# Substitutions in a minibinder against a copper-binding helical bundle

The target was a four-helix bundle copper-binding protein from Bacillales, or possibly one domain of it. The site was a long, mostly helical surface of nonpolar patches bordered by charged residues, met by two helices of a 76-residue minibinder.

Target sequence: MIVRTSNHFNDACLKEEHVNMMLECIRLDRECVDICSFFAQAIGRGTPFISELAKVCVKICESGGNECKKHDHKQCQKCAEACLRCAEECRKLVA

Starting binder sequence: NRERAEARFRIQARLERERDPEFNRIQRRLMRRIAELEARGGSPDEKEAALDRAFDELDRLPPVEVTDADVERELQ

In silico complex, binder last:
């Protein structure tokens, strides 16, 4: 019982950290989507700031993508792939 | 090449916007469930179960995939 109690406590702490990391992955994915959506709209309106906005998008999407990539969960890997793909497309638009 | 990059980016953003309503419903439901569990002292196992359900729902959303054919149609 005492050994099980100690293992259960350690398991609970690790699971809590895992849950928080997965929630953060979802938040980072939405941040990437939001900035890319804004940039796409700005391009459509003829912004003179494509290069500057692309640099911001690269920074946000690389940061979010690299963080999500650290987690083995299938959905986090999918979020990482999408973010990093967006960063690569944005990089092509940097002057 | 810049024109193709801009087209691909527009298509991807459009597909993401089409997913937004359902994605946001799934995320809000998840965050509400997590908050409820935290308020009543729910276990990490219960929170993990809520995450698993949300991820399963997200995985069923239409994928955001932009093909070369999509880009060609956009550039016409």
């Amino acid at each position: 019982m005492i050994v099980r109690t100690s293992n259960h406590f350690n398991d609970a702490c690790l699971k809590e950290e895992h849950v928080n990391m997965m929630l953060e992955c979802i938040r980072l994915d939405r941040e990437c989507v939001d900035i890319c959506s804004f940039f796409a709209q700005a391009i459509g309106r003829g912004t003179p700031f494509i290069s500057e906005l692309a640099k911001v998008c690269v920074k946000i999407c690389e940061s979010g993508g690299n963080e999500c990539k650290k987690h083995d969960h299938k959905q986090c890997q999918k979020c990482a792939e999408a973010c990093l793909r967006c960063a690569e497309e944005c990089r092509k638009l940097v002057a | 090449n810049r024109e193709r990059a801009e087209a691909r980016f527009r298509i991807q953003a459009r597909l993401e916007r089409e997913r937004d309503p359902e994605f946001n419903r799934i995320q809000r439901r998840l965050m509400r469930r997590i908050a409820e569990l935290e308020a009543r002292g729910g276990s990490p196992d219960e929170k993990e179960a809520a995450l698993d359900r949300a991820f399963d729902e997200l995985d069923r959303l239409p994928p955001v995939e932009v093909t070369d054919a999509d880009v060609e149609r956009e550039l016409q």

Every binding outcome here, like every structure, was computed rather than measured.

## The early turns of helix 1

Following Q12->R, the complex was predicted to be about as stable as before. The binder's glutamine had only grazed target A82 and C86. Arginine formed a salt bridge with target E89 but also approached the positive R85, so attraction and repulsion may have cancelled. The starting sequence remained the working design.

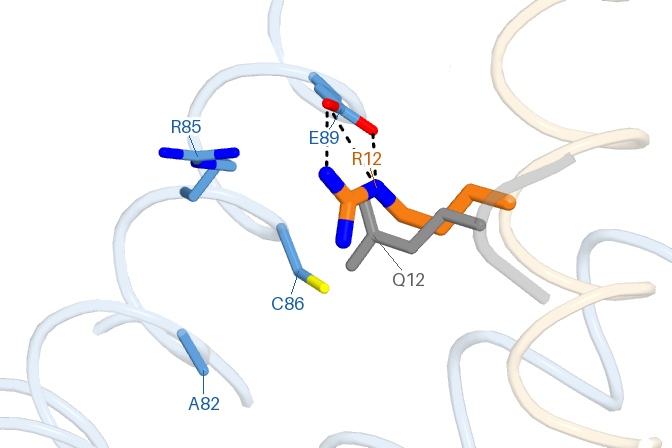
Q12->R near target A82, R85, C86 and E89, with the old side chain in gray, the new one in orange and target residues in blue. In every panel, a dashed line is a polar contact in that particular model; a bond that most other predictions lack is treated as absent in the text.

The binder bearing R10->Q was predicted to engage the target more tightly. Arginine had scarcely reached target A40, whereas glutamine lay against it and hydrogen-bonded to its backbone, which suggested that a shorter amide fitted this spot. Binder R17 also gained contact with target Q41, although binder E6 left target L93 and binder F23 left target I26. This became the working design.

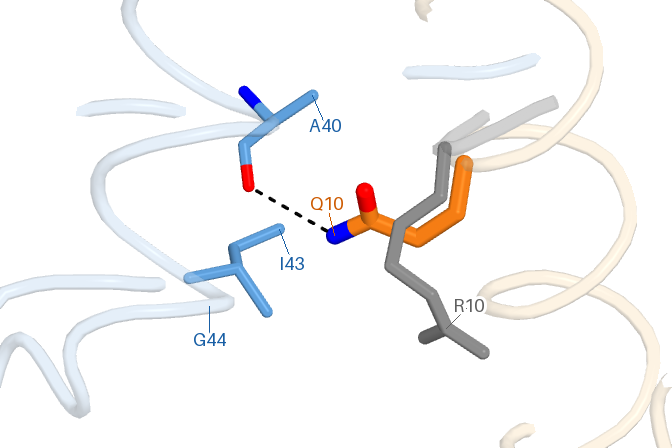
R10->Q beside target A40, I43 and G44.

For F9->Y + K47->E, expected binding was far weaker than the working design's, and no reliable pose emerged. Binder F9 had occupied a nonpolar pocket of target C36, F39, A40, I43, C90 and L93, while K47 on binder helix 2 had paired with target E16 and rested on V19. Burying a hydroxyl or setting two acids face to face could each have been costly.

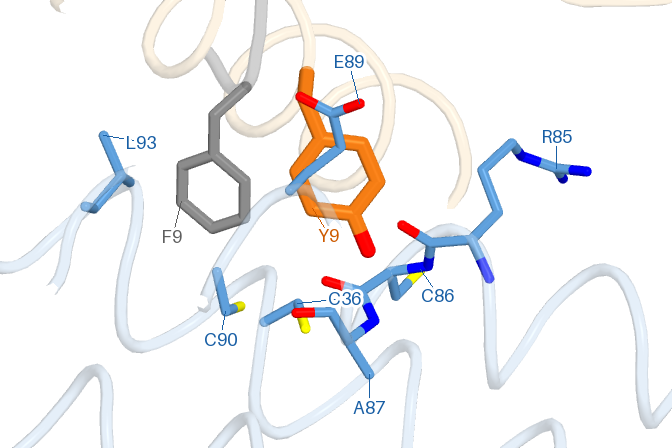
F9->Y laid onto the earlier pose, with target residues including C36, C90 and L93.

E6->P + F9->R left a much weaker binder in the prediction, again with no dependable placement. Binder E6 had lain against target I43, beside the pocket holding binder F9. Proline may have disturbed helix 1, and arginine would have brought a charge into nonpolar surroundings, but their effects could not be separated.

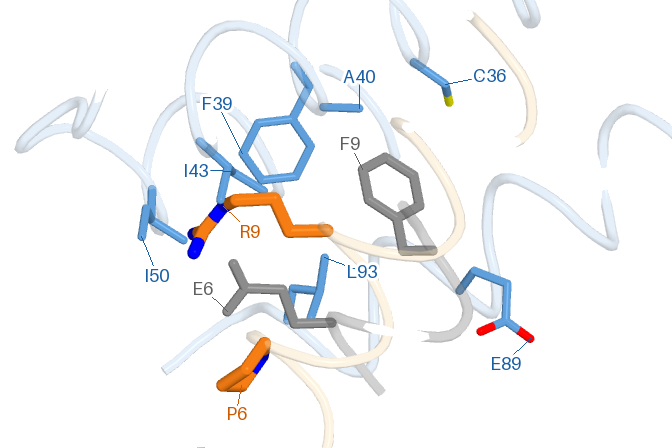
E6->P + F9->R laid onto the earlier pose, near target F39, I43, I50 and L93.

## Helix 2 and the pocket under helix 1

E48->V + D59->L, both on helix 2, likely made the binder far looser, according to the model. Binder position 48 only skimmed the target with either side chain. Binder D59, however, had formed a salt bridge with target K78, and leucine merely lay against Q75 and K78. The lost charge pair was a plausible cause, though valine, a poorer helix former, may have contributed.

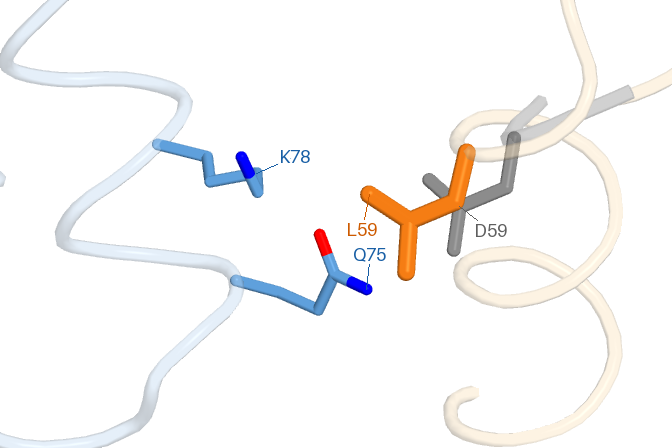
D59->L beside target Q75 and K78.

The D59->P variant was predicted to bind far worse. Proline gave up the bridge to target K78 and made no lasting contact of its own. The pose shifted, and binder D20 and F23 both lost hold of target R30. This again suggested a need for the acid, although proline could also have distorted the backbone.

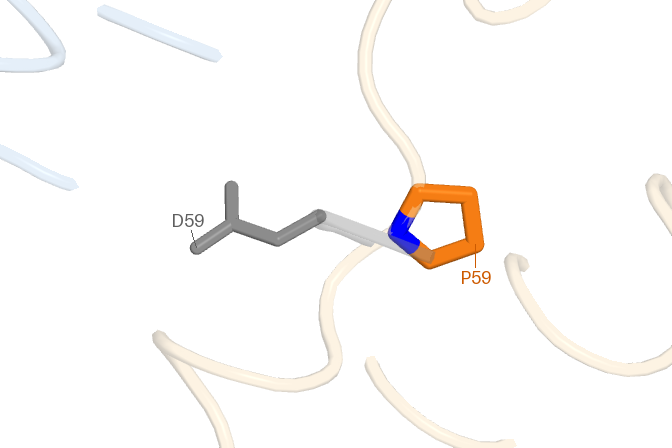
D59->P, with the old binder laid onto the new pose and no target residue near enough to draw.

Following R8->Q + F9->S, the modelled complex was far less stable and had no trustworthy pose. Binder R8 had rested on target E89, and glutamine removed its complementary charge, while a small polar serine would have left the F9 pocket largely empty. Each design so far with a more polar residue at binder position 9 had fared badly, though always alongside another substitution.

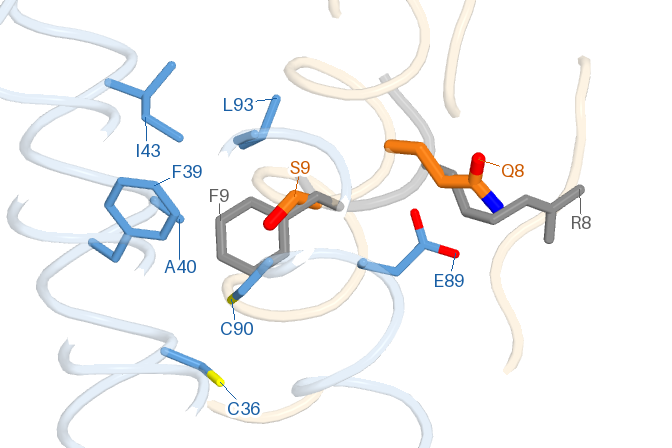
R8->Q + F9->S near target F39, I43, E89 and C90.

The binder bearing Q12->R + F55->L was predicted to engage more tightly than the working design. Binder R12 lay along target R85 and E89, bridging to the latter. On helix 2, leucine kept the phenylalanine's contacts with target M22 and Q75 but released I26, which binder F23 regained. Since Q12->R alone had made little difference on the starting sequence, leucine was the likelier contributor, perhaps through an easier fit. Both substitutions were carried forward.

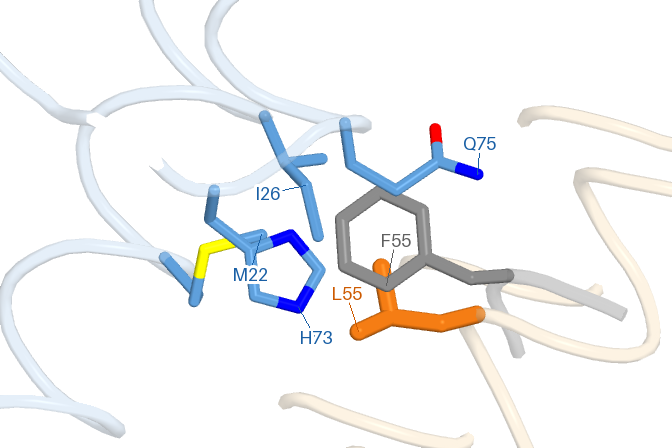
F55->L among target M22, I26, H73 and Q75.

## The ends and flanks of the interface

For R2->E, expected binding was far weaker. At the start of helix 1, arginine had lightly brushed target L93 and A95. Glutamate instead met target F49 and E52 in a shifted pose, and binder A5 lost target K92 while binder F9 lost target I43. The charge reversal apparently upset the seating of this helix.

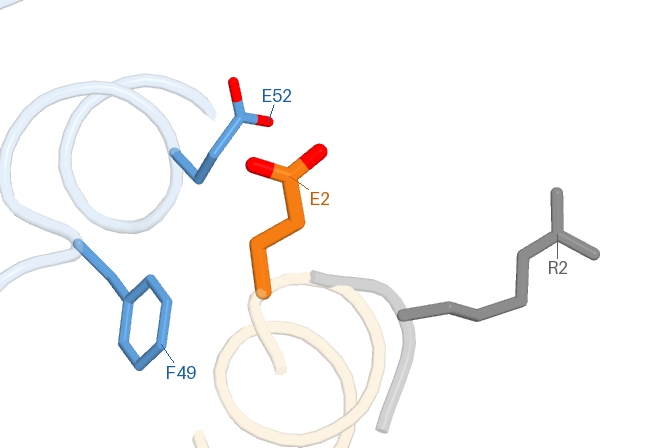
R2->E near target F49 and E52, with the old binder laid onto the new pose.

P44->Y left a weaker predicted binder. Proline, at the start of helix 2, had sat against target A12, whereas the bulkier tyrosine reached target E16 and N20. Distant contacts changed too, including loss of the bridge from binder R12 to target E89, so accommodating the ring may have nudged the whole binder.

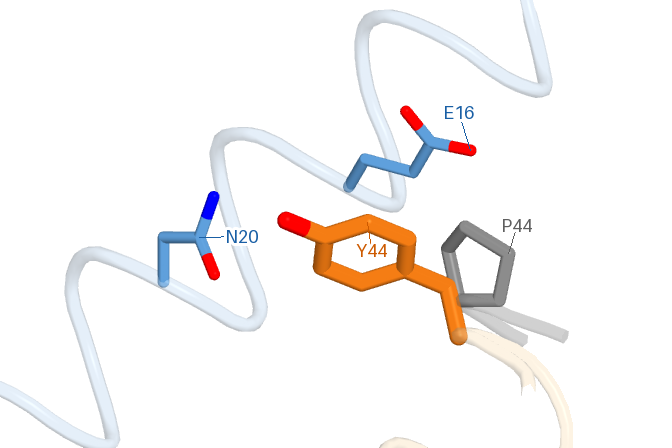
P44->Y near target E16 and N20, with the old binder laid onto the new pose.

R12->K + Q27->H made the modelled binder neither appreciably tighter nor looser. Lysine kept the salt bridge to target E89, with less packing but without crowding R85, and histidine lay on target I26 as glutamine had. Each seemed an adequate stand-in, and the working design stayed unchanged.

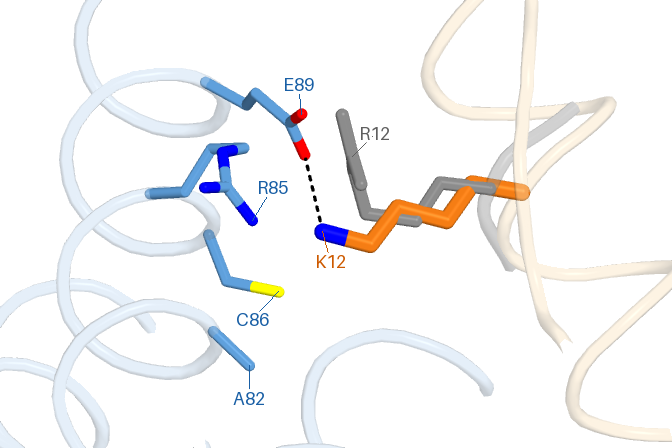
R12->K beside target A82, R85, C86 and E89.

The R8->H + P44->G variant was computed to bind far worse. Histidine hardly reached target E89, where arginine had rested, and glycine gave up proline's contact with target A12. Binder Q10 also lost its hydrogen bond to target A40. Shortening both side chains probably removed support from both ends, and glycine may have loosened helix 2.

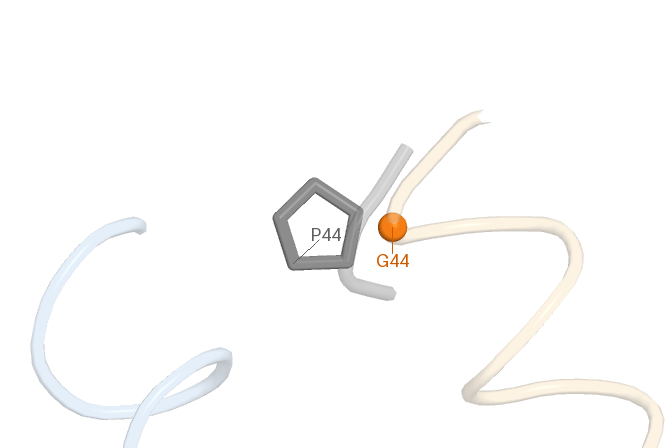
P44->G, with the old binder laid onto the new pose and no target residue within drawing range.

## Along the helical faces

Following Q10->I, the predicted complex was less stable. Isoleucine touched target A40 and I43, but its side chain could not hydrogen-bond to the A40 backbone, and binder R12 lost its bridge to target E89. With glutamine outperforming both arginine and isoleucine, that hydrogen bond appeared to matter more than added nonpolar contact.

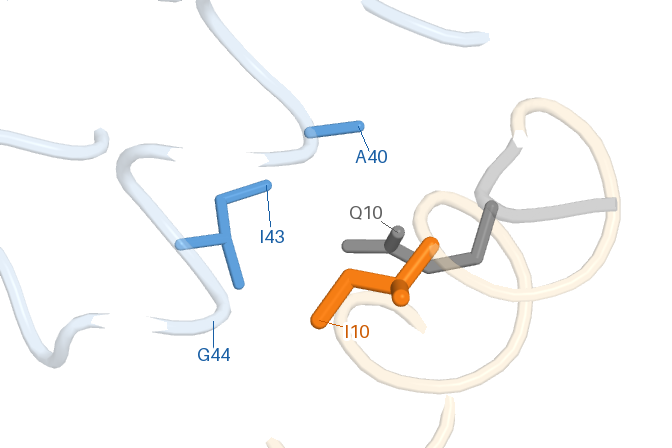
Q10->I beside target A40, I43 and G44.

The binder bearing E16->Q was predicted to engage less tightly. Both side chains lay against target V33, so the contacts did not explain the result. A longer-range attraction between the acid and target R30 was one possibility.

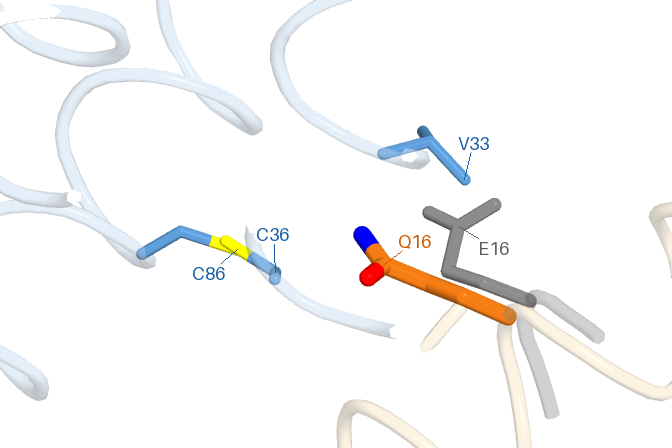
Binder E16->Q near target V33, C36 and C86.

For D20->N + L51->P, expected binding was far weaker, and the binder could not be placed with confidence. Binder D20 had formed a salt bridge with target R30, and binder L51 had covered target V19 and M22. Asparagine removed the charge, while proline in mid-helix probably damaged helix 2 as well as its nonpolar face. Either could have been responsible.

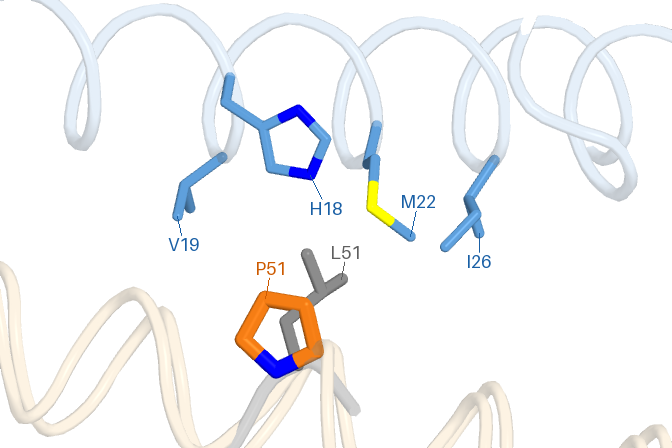
L51->P near target H18, V19, M22 and I26.

R12->Q + I34->M left the binder weaker in the model. Glutamine surrendered the bridge to target E89 and only grazed R85 and C86. Methionine, late in helix 1, kept isoleucine's contact with target L23 and added V19. The lost bridge may have mattered, but glutamine and arginine had performed alike earlier, so methionine could not be cleared.

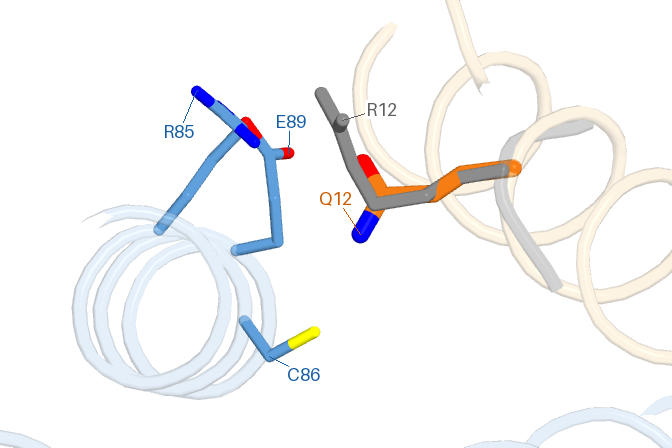
R12->Q beside target R85, C86 and E89.

F9->L + M31->E likely made the binder tighter, as modelled. Leucine touched target F39, E89 and C90, covering less of the pocket than phenylalanine had, while binder R2, A5 and E6 settled onto target L93. Binder M31 had only brushed target L23, and glutamate made no persistent contact. A smaller but still nonpolar residue may have let helix 1 sit closer, although neither substitution was tested alone. Both were kept.

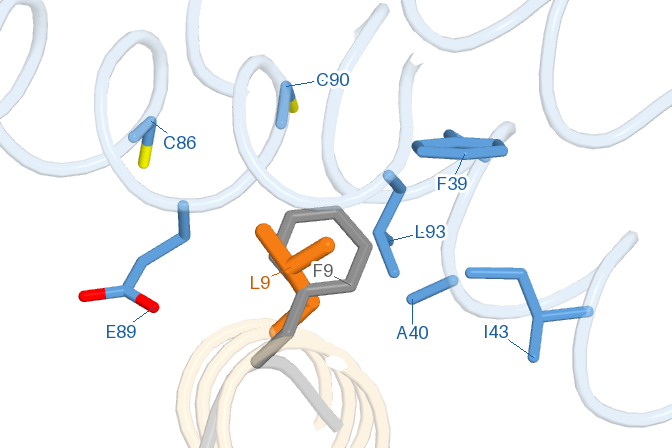
F9->L among target F39, I43, E89, C90 and L93.

## The whole interface

The best design carried F9->L + R10->Q + Q12->R + M31->E + F55->L. It had a confidently modelled interface and was predicted to bind far better than the starting binder.

Final binder sequence: NRERAEARLQIRARLERERDPEFNRIQRRLERRIAELEARGGSPDEKEAALDRALDELDRLPPVEVTDADVERELQ

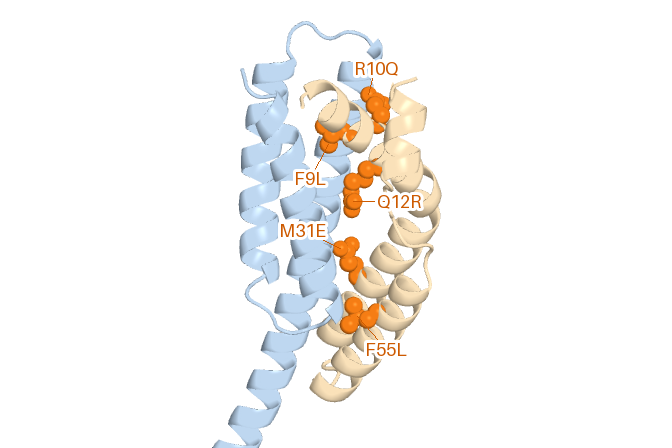
The final complex, with the target in pale blue, the binder in pale orange and side chains that differ from the start as orange spheres.

On binder helix 1, the predictions favored a nonpolar residue at position 9, facing target F39 and C90, and glutamine at 10, hydrogen-bonded to the target A40 backbone. They also favored acids at binder 16 and, less certainly, 20, both of which bridged to target R30 in the final complex. Binder position 12 was more permissive, and its arginine ended up against target A82 and C86.

On binder helix 2, they favored proline at 44, leucine at 55 and an acid at 59 facing target K74 and K78. The best design also retained binder K47 against target E16, and the nonpolar binder residues F23, L30, I34 and L51 over target V19, M22, L23 and I26, though none of these was tested alone.

The predictions argued against an acid at binder position 2, tyrosine at 44 and proline at 59. On the weaker evidence of paired substitutions, they also disfavored polar or charged residues at 9, shorter side chains at 8, glycine at 44 and proline at 6 or 51.